# Designing a minibinder for a DUF3010 family protein

The target was a DUF3010 family protein from Bacteroidota.

Target sequence: MKVIAIDINGSRVIFYAVERLADGSFANITGGFKSITVKDDYDNEEIREFQSTVHSFFDNLNPDRIGVIKRMTKGMFAASPVSFKLEGLIQCYKNRDIEFISPVTLTAHFKKNAFTLAPQFNYQTDAARLAQYLFS

Starting binder: QEPYLSDAELVMRMNRTGKLAEFGLTLAEAVRIVFEYGDPNDDEEALAKMTNAEREARISRWFERAKAAQ

In silico complex, binder last:
């Protein structure tokens, strides 16, 4: 079973992909696709390349589930407009539905379950939490 | 100073600058090769010491290996 977990932070999209192996262990299969930062979301070619690159990454992994951490749209902690643009381009993937998981859902889950994945870098932590949740 | 670019970002840049076309690769084919030939356990500390041009050359060597395997 393979999952891709996605954490969007402004114009930076962070991926964490995990496979549960036949022996029950978990392998990080993210490889060179750990993050993509969009420099200019008004550049039509960059936006098309972002979408094509991300959708090709999904196609090559052929995951069972793809999850995105749901963004707040209003208030002091609302995500930037560029993050919703990138979220929408991800959501346009035609070969599998994208699941949107709220931070509240993740918080509730990890109050009852230990976080056991060990991402190499702190910036991957939220995506790795979502990845573990997607196996539950 | 030029910011660190991930392999995914470098492939996108190579596509825009015409380098993928020089290898005869579409963007989707290049993404597949990076997925197949990339090291899932990359030492990001060592990669961060390289320039983006050096990391791009590393990806180009994967493209060459993939073409040789066809």
């Amino acid at each position: 079973m393979k999952v891709i977990a996605i954490d969007i932070n402004g114009s930076r999209v962070i991926f964490y992909a995990v496979e549960r192996l036949a022996d029950g262990s978990f392998a990080n299969i993210t490889g060179g696709f750990k993050s993509i930062t969009v420099k200019d979301d008004y550049d039509n070619e960059e936006i098309r390349e972002f979408q094509s690159t991300v959708h090709s990454f999904f196609d090559n992994l052929n995951p069972d589930r793809i999850g995105v951490i749901k963004r707040m749209t209003k208030g002091m902690f609302a995500a930037s407009p560029v993050s919703f643009k990138l979220e929408g381009l991800i959501q346009c993937y035609k070969n599998r539905d994208i699941e949107f998981i709220s931070p509240v859902t993740l918080t509730a889950h990890f109050k009852k379950n230990a976080f056991t994945l060990a991402p190499q870098f702190n910036y991957q932590t939220d995506a790795a939490r979502l990845a573990q949740y997607l196996f539950s | 100073q030029e910011p660190y670019l991930s392999d995914a970002e470098l492939v996108m840049r190579m596509n825009r600058t015409g380098k993928l076309a020089e290898f005869g690769l579409t963007l989707a084919e290049a993404v597949r090769i990076v997925f197949e030939y990339g090291d899932p356990n990359d030492d990001e500390e060592a990669l961060a010491k390289m320039t983006n041009a050096e990391r791009e050359a590393r990806i180009s060597r994967w493209f060459e290996r993939a073409k040789a395997a066809q």

All structures and outcomes here were computed by a structure prediction model, and none was measured.

## Leucine 27 to phenylalanine, glutamate 44 to valine

Changing leucine 27 to phenylalanine and glutamate 44 to valine seemed to leave predicted affinity far below that of the starting design. The binder's Leu27, in helix 3, had only grazed the target, while Glu44, in helix 4, had formed a salt bridge with target Lys34 and rested against Phe121. Valine cannot form that bridge, but the model found no reliable placement for this candidate, and either substitution could have been responsible.

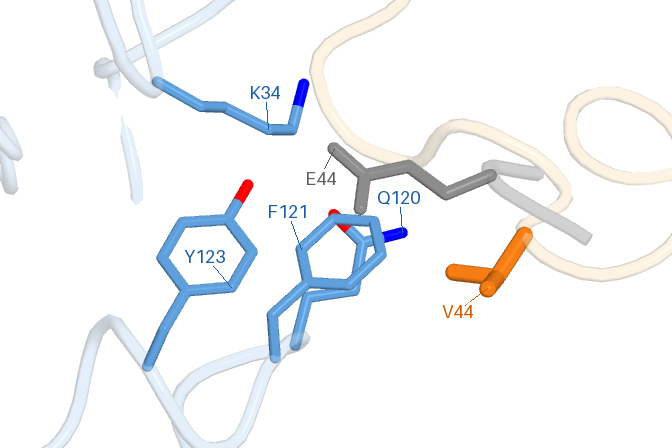
Glutamate 44 to valine near target Lys34, Gln120 and Phe121, with the old side chain gray, the new one orange and target residues blue. These views use one predicted model apiece and draw its polar contacts as dashes; some don't hold up in repeat predictions, and the text doesn't count them.

## Glutamate 9 to arginine

If glutamate 9 became arginine, the starting design was predicted to remain the better binder. This helix 1 position kept its hydrogen bond to the backbone of target Thr37 but stopped packing against Ile36. The lost packing or the reversed charge may explain the decline.

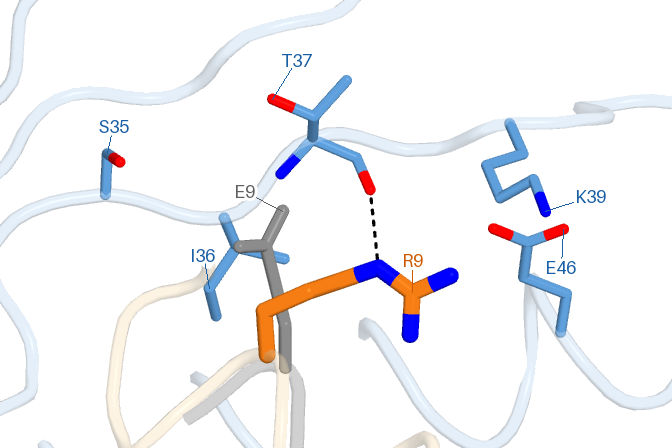
Glutamate 9 to arginine, with target Ile36, Thr37 and Lys39.

## Phenylalanine 35 to leucine

When phenylalanine 35 was changed to leucine, the modelled complex was tighter. In helix 3, the ring had lain against target Asn60 and Leu61. Leucine kept those neighbors and also reached Phe33 and Phe57, suggesting that a smaller, branched side chain fitted this hydrophobic patch better. The binder's Arg16 lost its salt bridge to target Glu49, yet this became the best design so far.

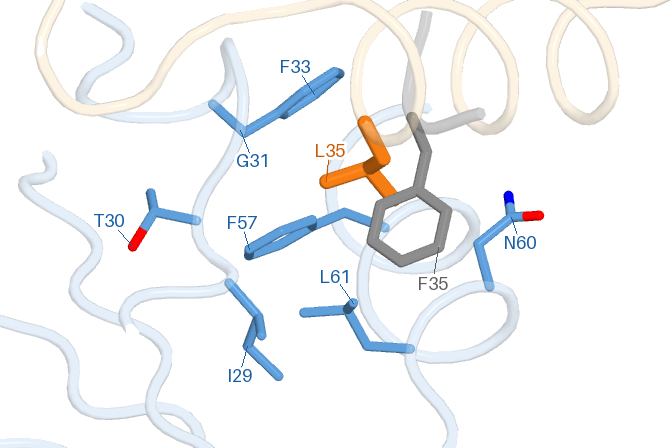
Phenylalanine 35 to leucine, with target Phe33, Phe57, Asn60 and Leu61.

## Leucine 27 to glutamate, asparagine 41 to glycine

With leucine 27 changed to glutamate and asparagine 41 to glycine, predicted binding was worse than for the best design so far. Leu27 had packed against target Ser52, and glutamate added hydrogen bonds to Ser52, Thr53 and Ser56. In a binder loop, Gly41 kept the backbone hydrogen bond to target Gln120 but lost asparagine's packing there. The new bonds did not rescue the pair, which was dropped.

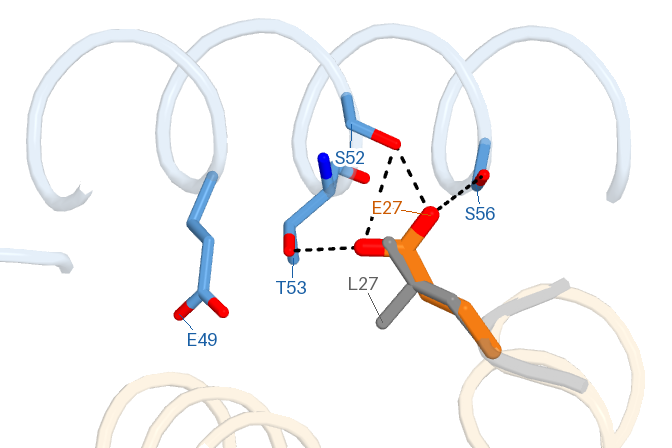
Leucine 27 to glutamate, with target Ser52, Thr53 and Ser56.

## Serine 6 to threonine

Carrying serine 6 to threonine, the candidate was predicted to bind about as well as the best design so far. Both residues offer a hydroxyl, and both hydrogen-bonded from this loop to the backbone of target Ser35. The extra methyl group appeared to matter little, and the substitution was not kept.

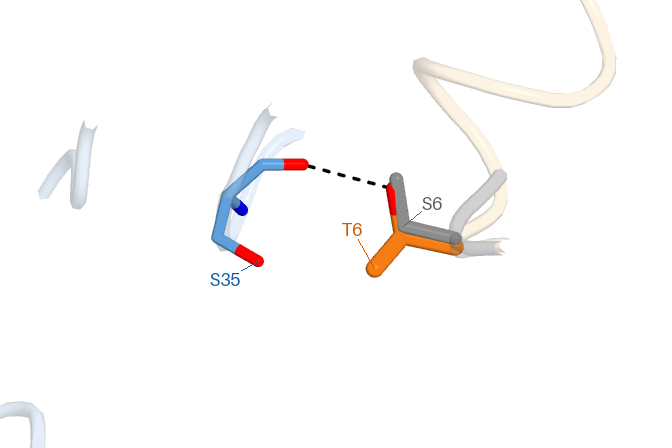
Serine 6 to threonine, beside target Ser35.

## Asparagine 15 to glutamine, glycine 38 to lysine

Following the changes of asparagine 15 to glutamine and glycine 38 to lysine, the target was expected to be bound better. In helix 1, Gln15 still packed against target Glu49 but gave up asparagine's hydrogen bond to it. Loop residue Gly38 had scarcely reached target Gly31 and Gly32, whereas lysine lay against both. The binder's Asp7 and Ala8 also gained backbone hydrogen bonds to Gly32. Neither substitution could be credited alone, and both joined Leu35 in the best design so far.

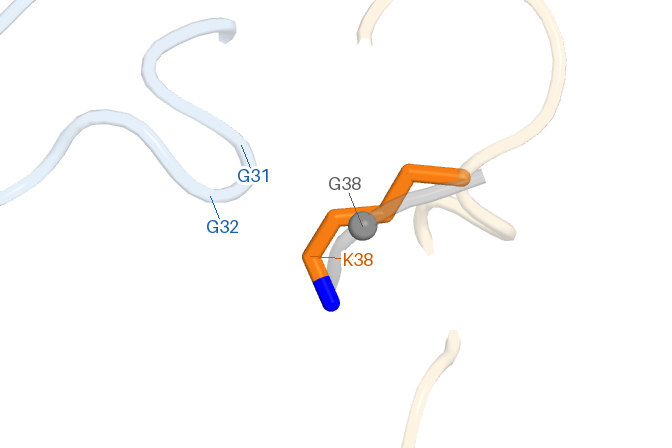
Glycine 38 to lysine, with target Gly31 and Gly32.

## Valine 34 to glutamate, glutamate 44 to tyrosine

Changing valine 34 to glutamate and glutamate 44 to tyrosine appeared to lower predicted affinity sharply. The binder's Val34 had packed against target Phe33, an unwelcoming neighbor for a charge, and tyrosine removed the acid that paired with target Lys34. Either could have done the damage, and no dependable complex emerged.

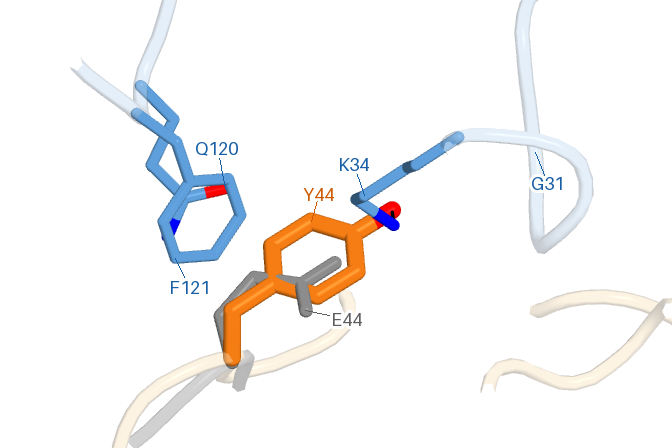
Glutamate 44 to tyrosine, with target Lys34, Gln120 and Phe121.

## Methionine 12 to glycine

If methionine 12 became glycine, the best design so far was predicted to be much the better binder. Methionine had reached from helix 1 to target Ile36, Glu49, Phe50 and Thr53. Glycine has no side chain to fill that space and tends to loosen helices, which probably explains why the model could no longer place the binder with confidence.

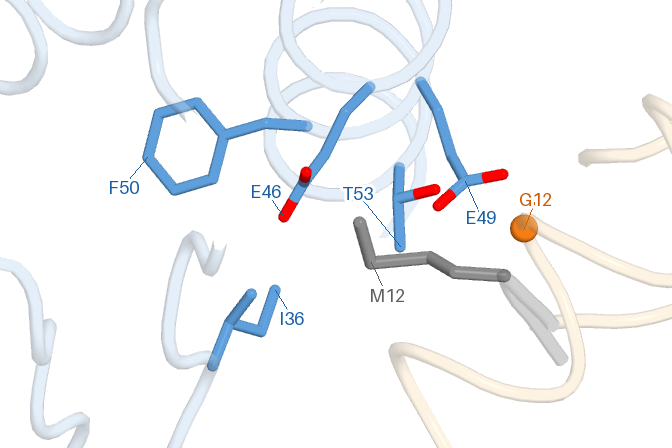
Methionine 12 to glycine, with target Ile36, Glu49, Phe50 and Thr53.

## Glutamate 9 to glycine, glutamine 15 to proline

When glutamate 9 became glycine and glutamine 15 became proline, the predicted complex was far weaker and its geometry uncertain. Glu9 had engaged target Ile36 and Thr37, and Gln15 had rested on Glu49. Besides removing those side chains, the pair put two poor helix formers into helix 1 and may have disrupted it.

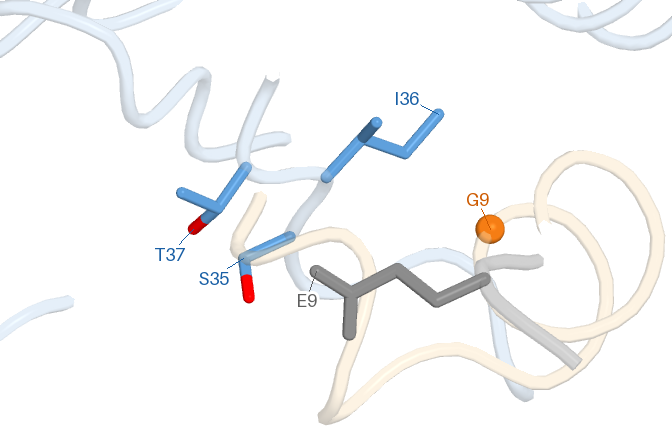
Glutamate 9 to glycine, laid onto the earlier design's pose, with target Ser35, Ile36 and Thr37.

## Leucine 27 to glutamate, alanine 28 to leucine

With leucine 27 changed to glutamate and alanine 28 to leucine, predicted binding was far worse, with no trustworthy arrangement. The binder's Ala28 had just brushed target Ser56 and Asn60, and leucine may have been too large there. Glu27 had appeared earlier without so steep a fall, which cast suspicion on Leu28 without isolating it.

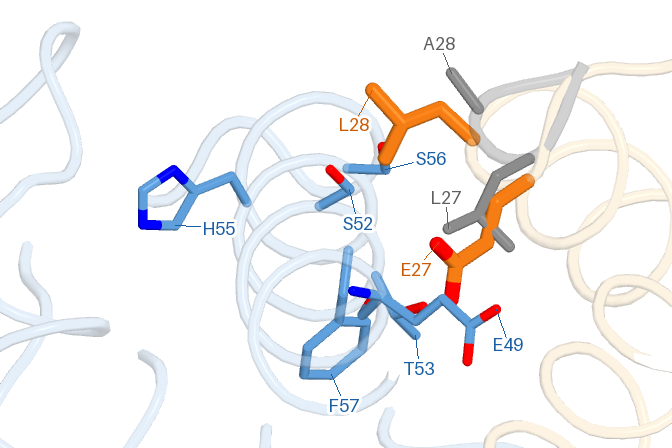
Leucine 27 to glutamate and alanine 28 to leucine, laid onto the earlier design's pose, with target Ser52, Thr53 and Ser56.

## Valine 31 to serine, lysine 38 to leucine

Carrying valine 31 to serine and lysine 38 to leucine, the candidate was predicted to be a much weaker binder and had no clear position on the target. Val31, in helix 3, had packed against target Phe33, Thr53 and Ser56, a surface that small, polar serine would probably cover poorly. Replacing Lys38, which had lain on target Gly31 and Gly32, may also have contributed.

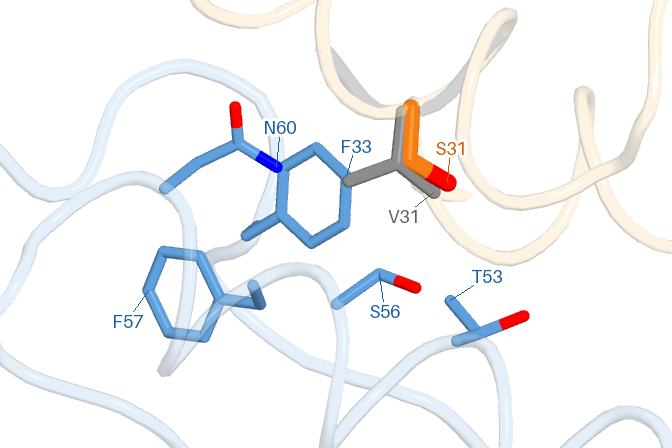
Valine 31 to serine, laid onto the earlier design's pose, with target Phe33, Thr53 and Ser56.

## Alanine 8 to arginine, arginine 16 to lysine

Following the changes of alanine 8 to arginine and arginine 16 to lysine, the target was expected to be bound far less well. Ala8 had nestled against target Phe33 and Ile36, probably leaving little room for a long, charged side chain. Arg16 had formed salt bridges with target Asp43 and Glu45, and lysine keeps the charge but lacks arginine's broad hydrogen-bonding tip. Without a reliable complex, neither explanation could be checked.

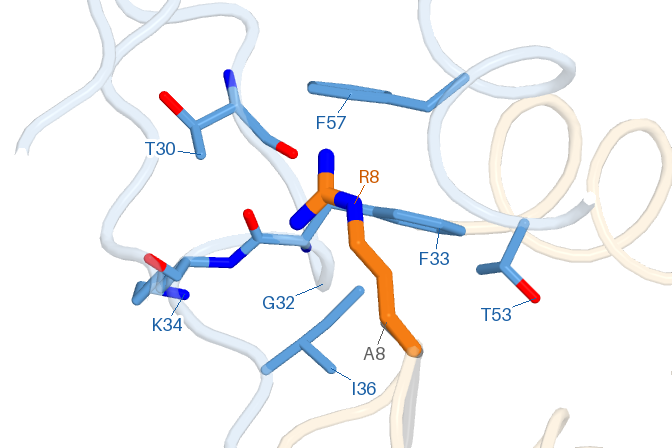
Alanine 8 to arginine, laid onto the earlier design's pose, with target Gly32, Phe33 and Ile36.

## Aspartate 7 to glutamine

Changing aspartate 7 to glutamine seemed to leave predicted affinity lower. This helix 1 residue still packed against target Gly32 but lost its backbone hydrogen bond there. The binder's Val34 and Lys38 also lost contact with target Phe33 and Gly32, respectively. Since a main-chain bond changed, the longer, neutral side chain may have shifted how the binder sat.

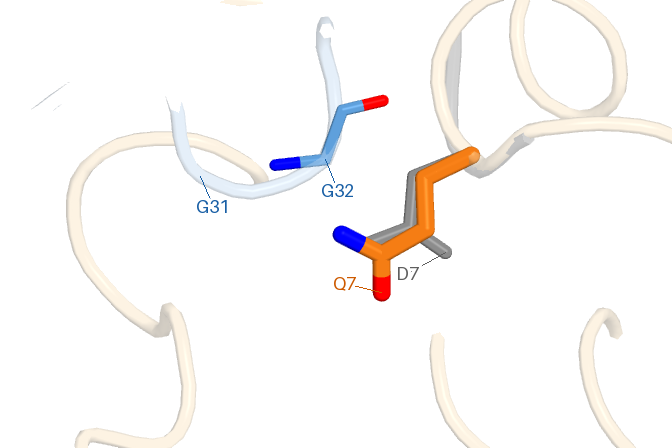
Aspartate 7 to glutamine, with target Gly31 and Gly32.

## Alanine 28 to valine, arginine 32 to phenylalanine

If alanine 28 became valine and arginine 32 became phenylalanine, the best design so far was predicted to stay far ahead. Both helix 3 positions had faced target Asn60, with Arg32 packed against it. The candidate brought bulky hydrophobic groups to a polar surface and could not be placed confidently. Crowding at position 28 was again plausible, but so was the loss of arginine.

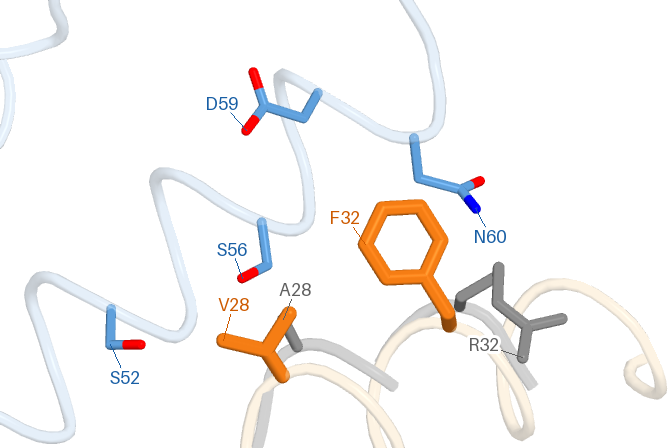
Alanine 28 to valine and arginine 32 to phenylalanine, with target Ser56, Asp59 and Asn60.

## Methionine 12 to lysine, arginine 16 to asparagine

When methionine 12 became lysine and arginine 16 became asparagine, the modelled complex was much weaker and poorly defined. Lysine is about as long as methionine but would bring a charge toward target Ile36 and Phe50. Short, neutral asparagine cannot form salt bridges with target Asp43 and Glu45. Either mismatch might have been enough.

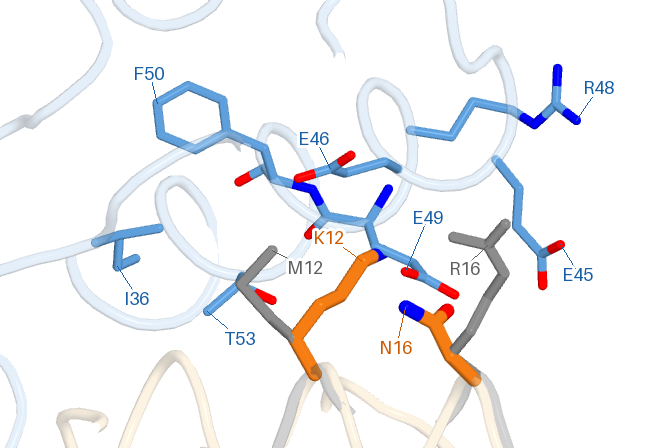
Methionine 12 to lysine and arginine 16 to asparagine, laid onto the earlier design's pose, with target Ile36, Glu45, Glu49 and Phe50.

## Leucine 35 to asparagine

With leucine 35 changed to asparagine, predicted binding was far worse, and no convincing complex formed. Asparagine is close to leucine in size, but its polar amide suits target Phe33, Phe57 and Leu61 poorly. Taken with the phenylalanine result, this suggested that the position needed both hydrophobicity and the right shape.

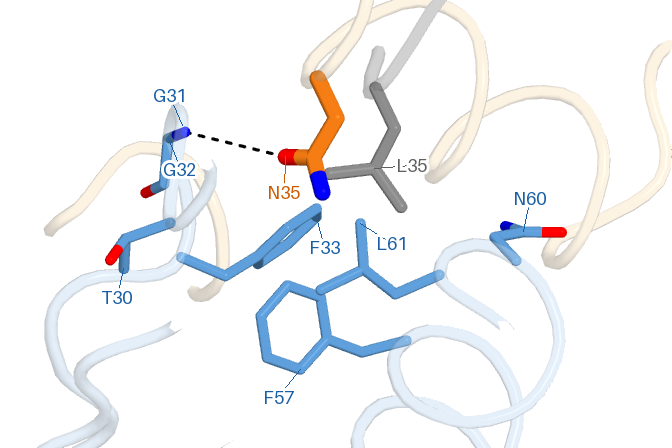
Leucine 35 to asparagine, with target Phe33, Phe57, Asn60 and Leu61.

## Serine 6 to threonine, glutamate 44 to aspartate

Carrying serine 6 to threonine and glutamate 44 to aspartate, the candidate was predicted to be a stronger binder. Thr6 preserved the bond to the backbone of target Ser35. The shorter Asp44 kept the salt bridge to target Lys34 and the packing on Gln120, while adding a hydrogen bond to Gln120 and contact with Phe121. The binder's Lys38 left target Gly31 and Gly32. Thr6 alone had made little difference in an earlier design, so aspartate was the likelier cause. Both were kept in the new best design so far.

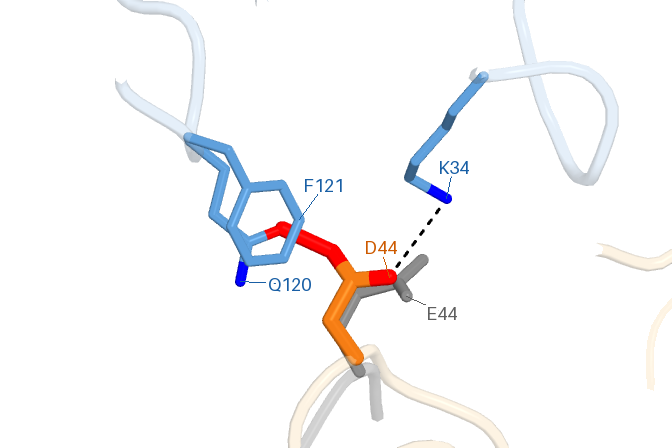
Glutamate 44 to aspartate, with target Lys34, Gln120 and Phe121.

## Leucine 27 to glutamate

Following the change of leucine 27 to glutamate alone, the target was expected to be bound less well. Glutamate again added hydrogen bonds to target Ser52, Thr53 and Ser56, but the binder's Leu35 lost contact with target Leu61. The new bonds may not have repaid the cost of pulling a charged group out of water.

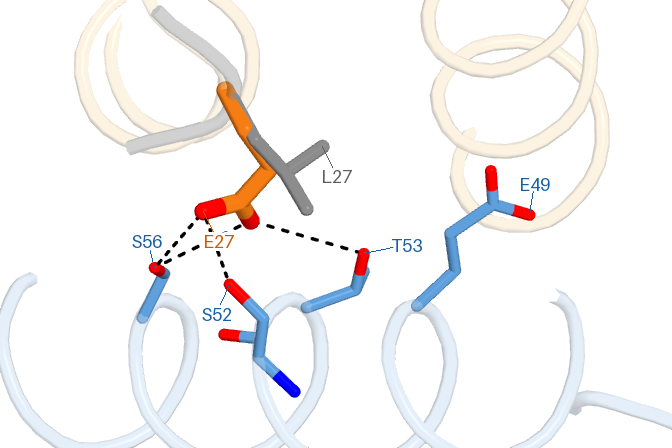
Leucine 27 to glutamate, with target Glu49, Ser52, Thr53 and Ser56.

## Alanine 8 to serine

Changing alanine 8 to serine appeared to lower predicted affinity. Serine kept the backbone bond to target Gly32 and the packing on Phe33 and Ile36, and added a hydrogen bond to the backbone of Ser35. The contacts alone did not explain the decline, though a hydroxyl may sit poorly among hydrophobic neighbors.

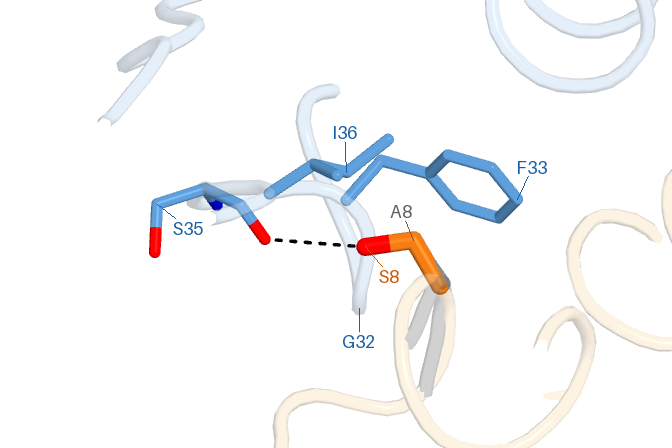
Alanine 8 to serine, with target Gly32, Phe33, Ser35 and Ile36.

## What this target wants from a binder

The best design overall carried Thr6, Gln15, Leu35, Lys38 and Asp44. It was predicted to bind far better than the starting design, with a confidently modelled interface.

Final binder: QEPYLTDAELVMRMQRTGKLAEFGLTLAEAVRIVLEYKDPNDDDEALAKMTNAEREARISRWFERAKAAQ

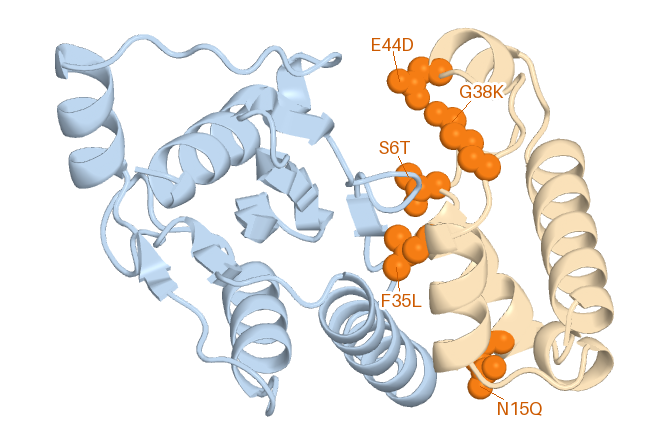
The whole final complex, with the target pale blue, the binder pale orange and side chains that differ from the start as orange spheres.

The predictions favored a hydrophobic center built from helices 1 and 3. That meant a small, nonpolar Ala8 against target Phe33 and Ile36, a long, uncharged Met12 against Ile36 and Phe50, and Leu35 against Phe33, Phe57 and Leu61. The binder's Val31 and Val34 also covered Phe33, though neither was tested alone.

Around that center, they favored a hydroxyl at position 6 for the backbone of target Ser35, and the acids Asp7 and Glu9 beside target Gly32 and Thr37. Arg16 met target Asp43 and Glu45, while a short acid at position 44 engaged target Lys34 and Gln120. The evidence for these two charged positions came only from paired substitutions.

The predictions argued against polar side chains at binder positions 8 and 35, glycine at 12 and glutamate at 27, and more tentatively against helix breakers in helix 1 and extra bulk at 28. They did not favor trading a nonpolar side chain for a polar one simply to gain hydrogen bonds.